# Fitting a helical minibinder to a Burkholderia ABA sandwich domain

The chemical problem at this site was how to cover a patch of mixed character. The target, a phage ABA sandwich domain-containing protein from Burkholderia, offered strands rich in valine and isoleucine, with an arginine among them and acidic residues in the neighboring loops. A binder had to fit the nonpolar surface while accommodating the charges.

Target sequence: MTDKELLEHAAKAAKFDFVPSKDGGIGWIGGILHKPWNPLRDDGDALRLAVKMKMDIVIGQSVKVVCVINDHNVSRVILPLDEDPYATTRRAIVMAAAGIEG

Starting design, an 85-residue minibinder: MSKEEKRRKKRRLLDKMIYEAIKSVSEAYSISDSKKTKELVRIFLSKATALMSAVAKTDDEEKIEKIKNEFKELVKEFKEKVKKQ

Structure prediction before any mutation:
Amino acid sequence: MTDKELLEHAAKAAKFDFVPSKDGGIGWIGGILHKPWNPLRDDGDALRLAVKMKMDIVIGQSVKVVCVINDHNVSRVILPLDEDPYATTRRAIVMAAAGIEG
Amino acid sequence: MSKEEKRRKKRRLLDKMIYEAIKSVSEAYSISDSKKTKELVRIFLSKATALMSAVAKTDDEEKIEKIKNEFKELVKEFKEKVKKQ
């Protein structure tokens, strides 16, 4: 699944009014005052998505994994923390919101 | 079984799978911290997430039981690969 498809699915699941860009890039939300929205790249967008969907997030430093639980769609995502743990955590949040198979 | 009971049973299964995955990774790192072990962990977690997603997306008890068995084999295979590297 492409990043664009992940973002579209995540926005739909979170019931955001999401308008994707015409070139298949990053989209935006927010009616007349459009705000760029990309929880794969922006920490704030990811955090707001996780809070909106009431996710449980476990960052296991000793075992070097992030686990995200979304009980609304029964999603569970476990990813290895690697060279960019912020990007990995954002991706786990988006995947859990979208309900994605690995 | 009610829809709510099926959902609770699925949640318990998924939480058990998460616990087992985390425990398996912790045990693997206690054996080795090599680059190969990190790669084995990455592959393992990718497959584990896919199996948990498959459980989440079905109400077919036979399919869920097959996935449970696939997960058990995944964990066994992972542990063997870590020991053999």

All structures and outcomes described here were computed, and none was confirmed by experiment.

The starting design met the target with two helices. On helix 1, binder L14 and I18 lay against the strands, while R11 and D15 formed salt bridges with target D71 and R76, respectively. On helix 2, binder L45, T49 and M52 covered the stretch from target R76 to P80. Each variant was made from the incumbent, the best design up to that point, and was compared with it.

## Both helices against the strands

For the variant combining L14I, Y29D and L45V, the interface was predicted to bind far worse. In the incumbent, binder L14 had rested on target V74 and R76, Y29 on target V63, and L45 on target V65, I78 and P80. The variant could not be placed reliably on the target, so its new contacts were unknown. Two leucines had become residues that branch close to the backbone, and an aromatic ring had become a charge beside a valine. Any of these edits could have been responsible.

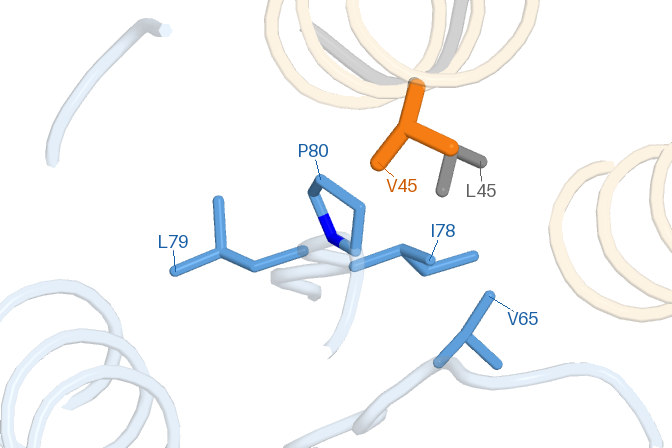
Binder edit L45V laid onto the earlier design's pose near target V65, I78, L79 and P80, with the old side chain gray, the new one orange and target residues blue. Each close-up shows one of several predicted models, with close polar atoms joined by dashes; the text goes by what most predictions agree on, which may be fewer bonds.

Together, I18R, S26Q and Y29D seemed to hurt predicted binding. Binder I18 had sat among target C67, I69, R76 and I78, while S26 had only grazed target V63, the residue that Y29 covered. Again no dependable complex emerged. An arginine at position 18 would have brought positive charge into a largely nonpolar patch beside target R76, a plausible liability, but its effect could not be separated from those of the other edits.

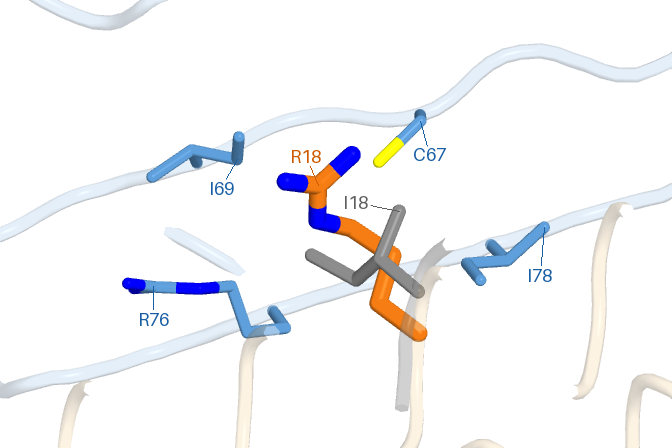
Binder edit I18R with target C67, I69, R76 and I78.

Grafting L45M alone onto the incumbent greatly loosened its modelled grip. The leucine's contacts with target V65, I78 and P80 had no trustworthy counterpart, because the variant's placement was uncertain. Methionine is nonpolar like leucine, but longer, unbranched and more flexible. Hydrophobicity alone was evidently not enough at this helix 2 position.

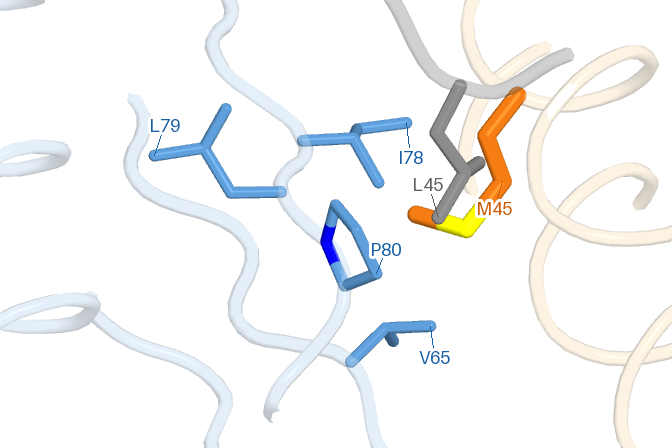
Binder edit L45M with target V65, I78, L79 and P80.

The prediction for D15K, L45Q and A56M together suggested much poorer binding. D15K reversed the charge that had paired with target R76. L45Q put a long polar side chain where leucine had met target V65, I78 and P80, and A56M added bulk where alanine had touched target V74. Each was a conceivable cost, but with no credible arrangement of the complex, none could be singled out.

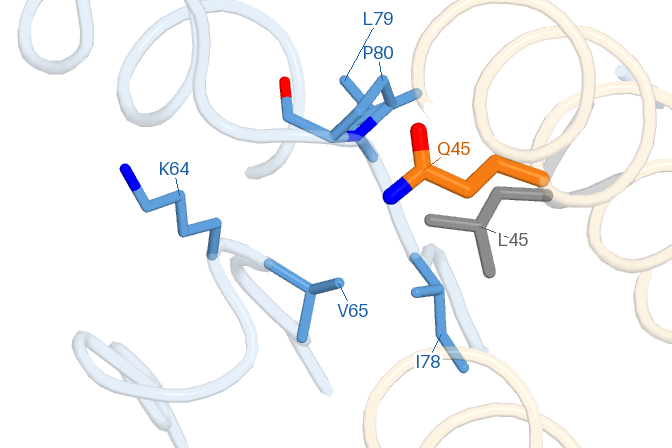
Binder edit L45Q laid onto the earlier design's pose near target K64, V65, I78, L79 and P80.

## Around target R76 and I78

The D15E variant's predicted grip was far looser than the incumbent's. Binder D15 had formed a salt bridge with target R76, and glutamate kept the negative charge while extending it by one methylene group. The variant did not settle into a reliable position, so no contacts explained the loss. One inference was that this pairing depended on the reach of the side chain as well as its charge.

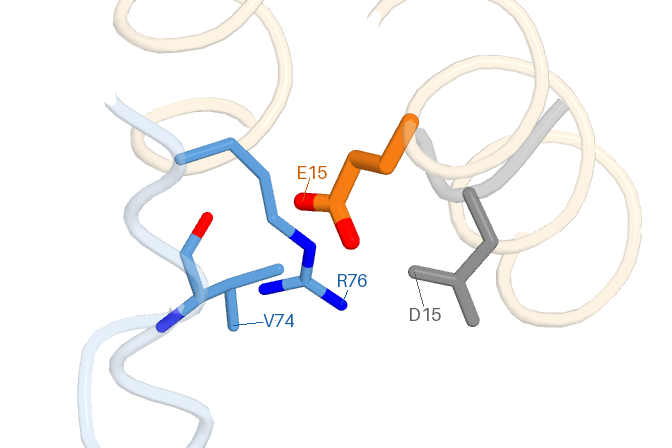
Binder edit D15E laid onto the earlier design's pose near target V74 and R76.

With the incumbent as the baseline, L14T left predicted affinity about where it was. Leucine had lain against target V74 and R76. Threonine gave up V74 but stayed against R76 and formed a hydrogen bond to it. Elsewhere, binder K10 lost its contact with target V74, and binder K57 lost its salt bridge with target E101. The new polar interaction may have roughly offset these losses, and L14 was retained.

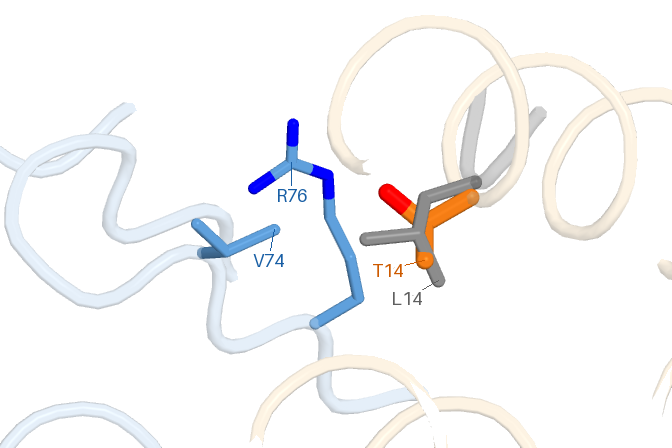
Binder edit L14T with target V74 and R76.

For the L45N variant, the interface was computed to bind far worse. Asparagine is close to leucine in shape, but it presented a polar amide where leucine had met the nonpolar target residues V65, I78 and P80. Shielding an amide from water without supplying hydrogen-bond partners is costly. That was a possible explanation, although the complex was too uncertain to show it.

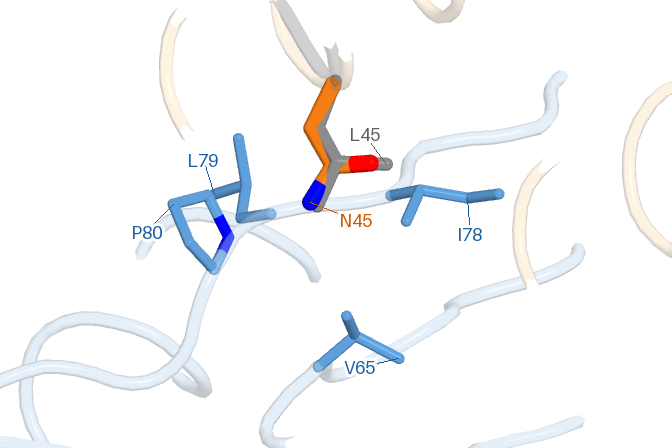
Binder edit L45N laid onto the earlier design's pose near target V65, I78, L79 and P80.

L45T seemed to help predicted binding greatly, and this variant became the incumbent. Where leucine had spanned target V65, I78 and P80, the smaller threonine touched only I78. The accompanying changes were on helix 1. Binder I22 moved from target V63 to C67, V25 gained target V65, and S26 gained target V63, while I18 lost target I69.

A shorter side chain at position 45 may have let helix 1 settle differently on the strands. Size was unlikely to be the whole explanation, since asparagine had fared badly, as had the variant containing valine alongside other edits. Threonine's particular combination of a compact branch and a hydroxyl may have mattered, although it showed no hydrogen bond to the target.

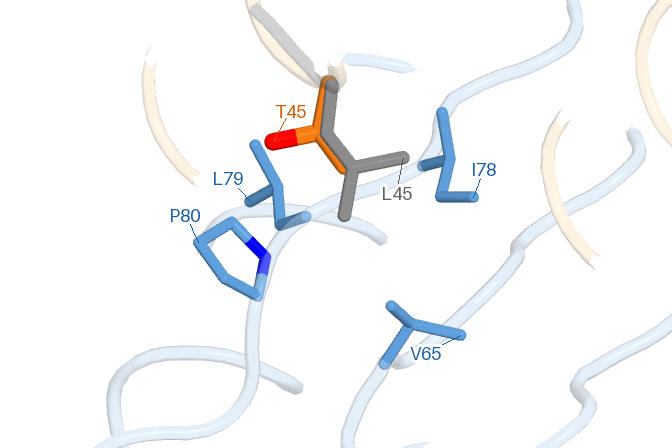
Binder edit L45T with target V65, I78, L79 and P80.

Adding I18L to this new incumbent improved its predicted grip, and the edit was carried forward with T45. Isoleucine had by then been in steady contact with target C67 and R76. Leucine kept both and also reached target I69 and I78. The two residues are isomers, but leucine branches farther from the backbone, which probably placed its methyl groups better against this patch. Leucine also tends to suit a helix better.

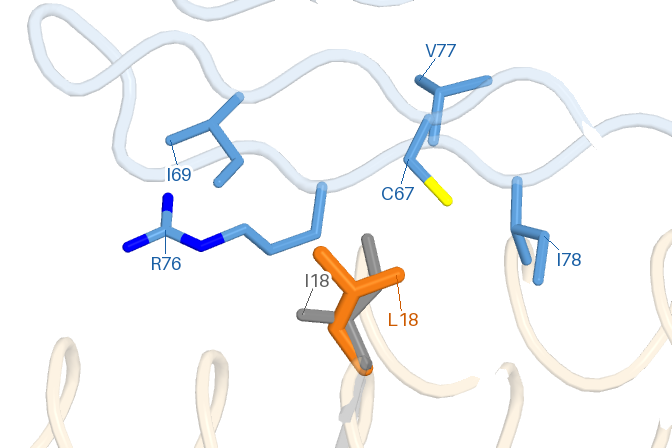
Binder edit I18L with target C67, I69, R76, V77 and I78.

## The loops beside the strands

Modelling A56S suggested essentially unchanged binding. On helix 2, alanine had rested against target V74, whereas serine only brushed target N73 and V74. Its hydroxyl found no hydrogen-bond partner on the target. The small nonpolar contact apparently contributed little, and the incumbent kept A56.

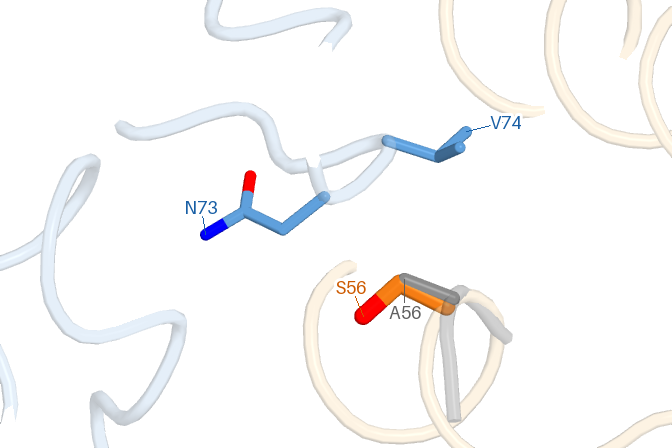
Binder edit A56S with target N73 and V74.

The R7Y variant's computed grip was about as tight as before. Near the start of helix 1, arginine had hydrogen-bonded to the backbone of target D71 and H72. Tyrosine kept the bond to D71, lost the one to H72 and lay against target V74. Binder R11 also came close to the like charge of target R76. The gains and losses may have balanced, and R7 stayed.

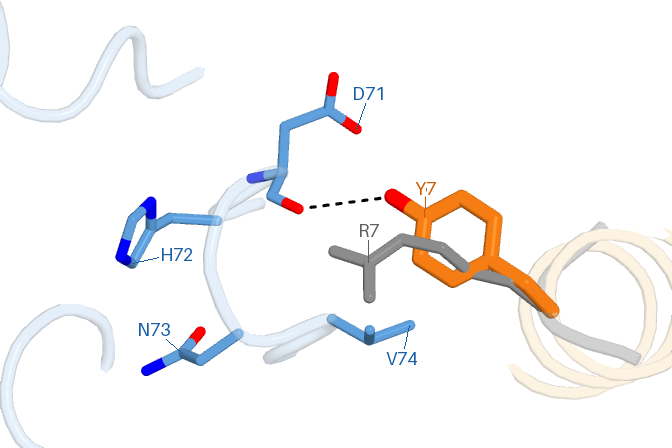
Binder edit R7Y with target D71, H72, N73 and V74.

Relative to the incumbent, K9L, T49N and S53N together raised predicted affinity, and all three were carried forward. Binder position 9 had no steady target contact as either lysine or leucine. At position 49, asparagine preserved threonine's contact with target V77 and its hydrogen bond to the backbone of target I78, and added close contact with I78. At position 53, serine had been only skimming target G99, I100 and E101, whereas asparagine hydrogen-bonded to E101. Nearby, binder T45 gained contact with target P80 as binder R42 lost it.

An amide can donate hydrogen bonds from farther out than a serine or threonine hydroxyl, which may have suited the strand backbone and the acidic loop. No variant isolated any of these edits, however, so the credit belonged to the set, including K9L.

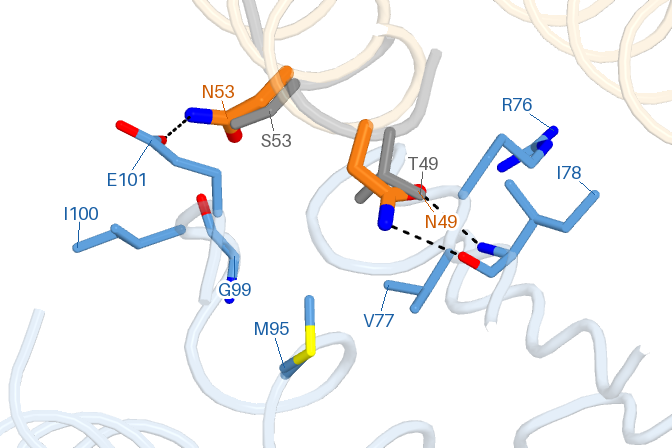
Binder edits T49N and S53N with target R76, V77, I78, M95, G99, I100 and E101.

When A56S was tried on this updated incumbent, the interface was predicted to bind no differently. Serine again exchanged alanine's contact with target V74 for a glancing approach to N73 and V74, while binder R7 picked up contact with V74. Similar results on two backgrounds suggested that either small residue was acceptable here. A56 remained.

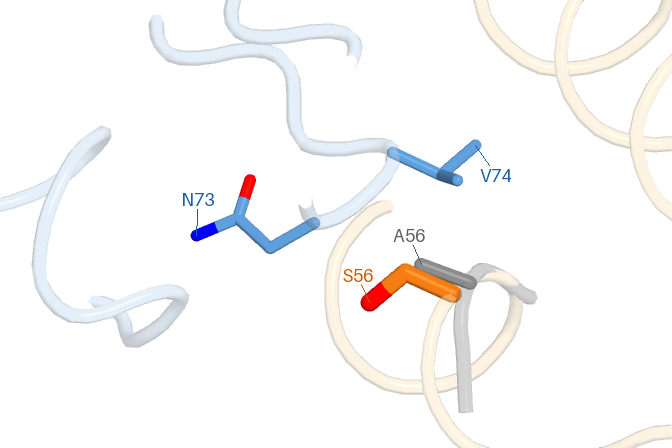
Binder edit A56S, on the updated incumbent, with target N73 and V74.

R11E seemed not to matter for predicted binding. In this incumbent, binder R11 lay against target D71 but no longer made the salt bridge seen at the start. Glutamate left D71 and came only marginally close to target V74 and R76, while binder N53 gained a hydrogen bond to the backbone of target I100. Tolerance of a charge reversal suggested that position 11 was peripheral, and the edit was not kept.

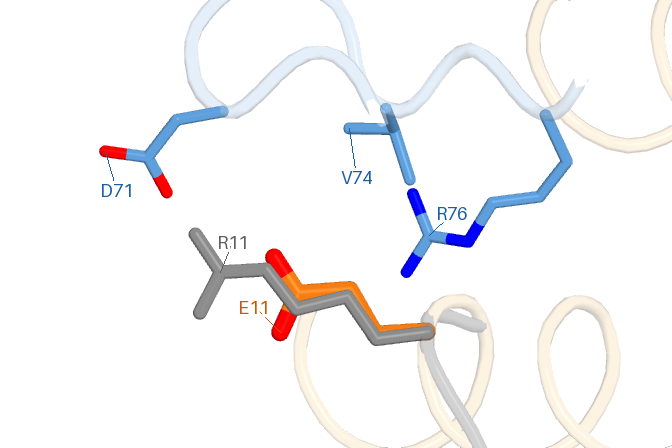
Binder edit R11E with target D71, V74 and R76.

## Across the strand face and its margins

Introducing L14K, L18E and V41E into the incumbent sharply loosened its predicted grip. Binder L14 had covered target V74 and R76, L18 had met target C67, I69, R76 and I78, and V41 had touched target P80. Each nonpolar residue became a charged one, and the variant could not be positioned with confidence. The cost of burying charges against these surfaces was a likely cause, though the share of each edit was unknown.

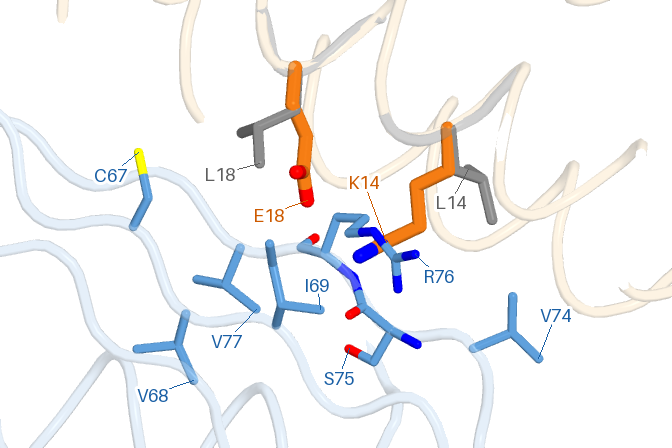
Binder edits L18E and L14K laid onto the earlier design's pose near target C67, I69, V74, R76 and V77.

The calculation for R42A suggested about the same binding. On helix 2, binder R42 had been making only a faint contact with target P80, and alanine did likewise. Removing a long, charged side chain with so little effect implied that it contributed little to this interface. The incumbent kept R42.

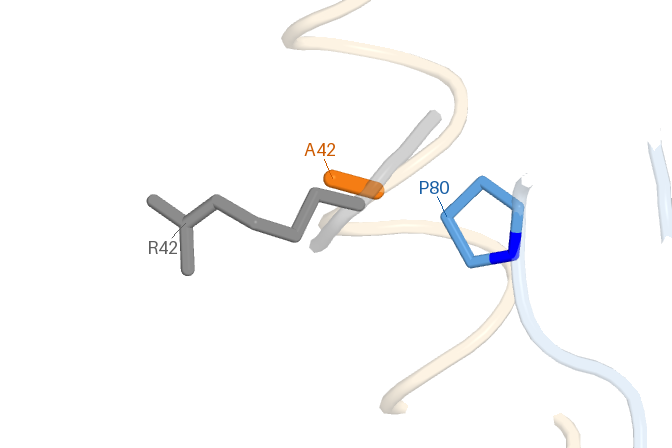
Binder edit R42A with target P80.

Repeated on the current incumbent, R7Y gave a modelled grip no tighter or looser than before. As earlier, arginine's hydrogen bonds to the backbone of target D71 and H72 gave way to a tyrosine bond to D71 and a contact with target V74. The exchange again appeared even, so R7 was retained.

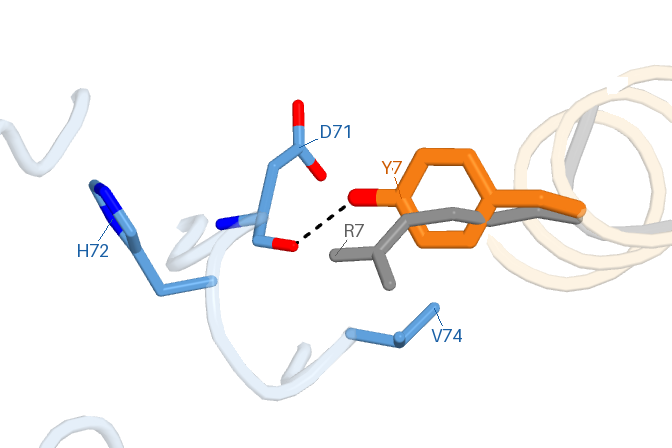
Binder edit R7Y, on the updated incumbent, with target D71, H72 and V74.

Against the incumbent, V25F lowered predicted affinity. On helix 1, valine had rested on target V65, and phenylalanine spread across target K64, V65 and P80. Binder Y29 lost its contact with target K64, while binder R7 gained one with target V74. The larger ring may have displaced Y29 or disturbed the seating of the helix. Touching more of the target did not make a better design, and V25 stayed.

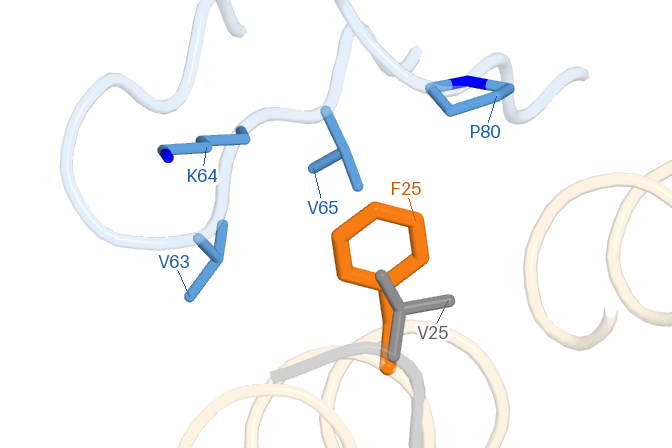
Binder edit V25F with target V63, K64, V65 and P80.

## The interface as a whole

The best design overall carried L45T, I18L and the jointly introduced K9L, T49N and S53N. It was predicted to bind far better than the starting design, and its interface was modelled with confidence.

Final design: MSKEEKRRLKRRLLDKMLYEAIKSVSEAYSISDSKKTKELVRIFTSKANALMNAVAKTDDEEKIEKIKNEFKELVKEFKEKVKKQ

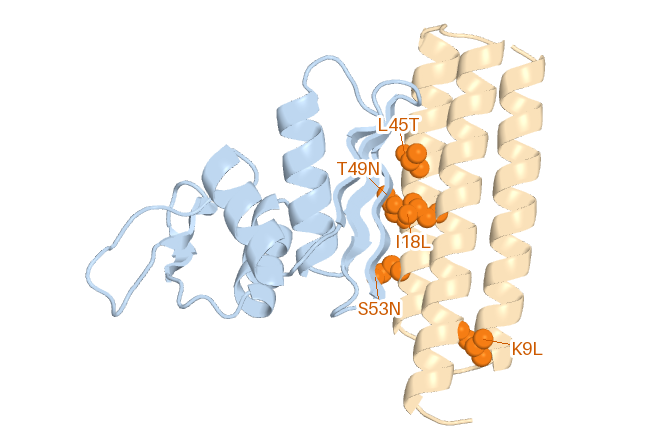
The whole final complex, with the target pale blue, the binder pale orange and the side chains that differ from the start shown as orange spheres.

For this target, the predictions favored closely fitted, mostly nonpolar coverage of the strands. Binder L18 lay at the center, against target C67, I69, R76 and I78, supported by A21, I22, V25, V41 and M52. Binder position 45, beside target I78 and P80, did best with compact threonine, and position 25 preferred valine to phenylalanine.

Among polar residues, the predictions favored the short aspartate at binder position 15, paired with target R76. Binder N49, bonded to the backbone of target I78, and N53, bonded to target E101, were favored as part of a set with L9. Binder positions 7, 11, 42 and 56 tolerated the replacements tried singly, and position 14 accepted either leucine or threonine.

The predictions argued against glutamate at binder position 15, methionine or asparagine at 45, and phenylalanine at 25. Charges at 14, 18, 29 and 41 also looked unfavorable, although they were tried only in combinations. Across the strands, the modelled interface responded to side-chain length and branching even when charge or hydrophobicity was preserved.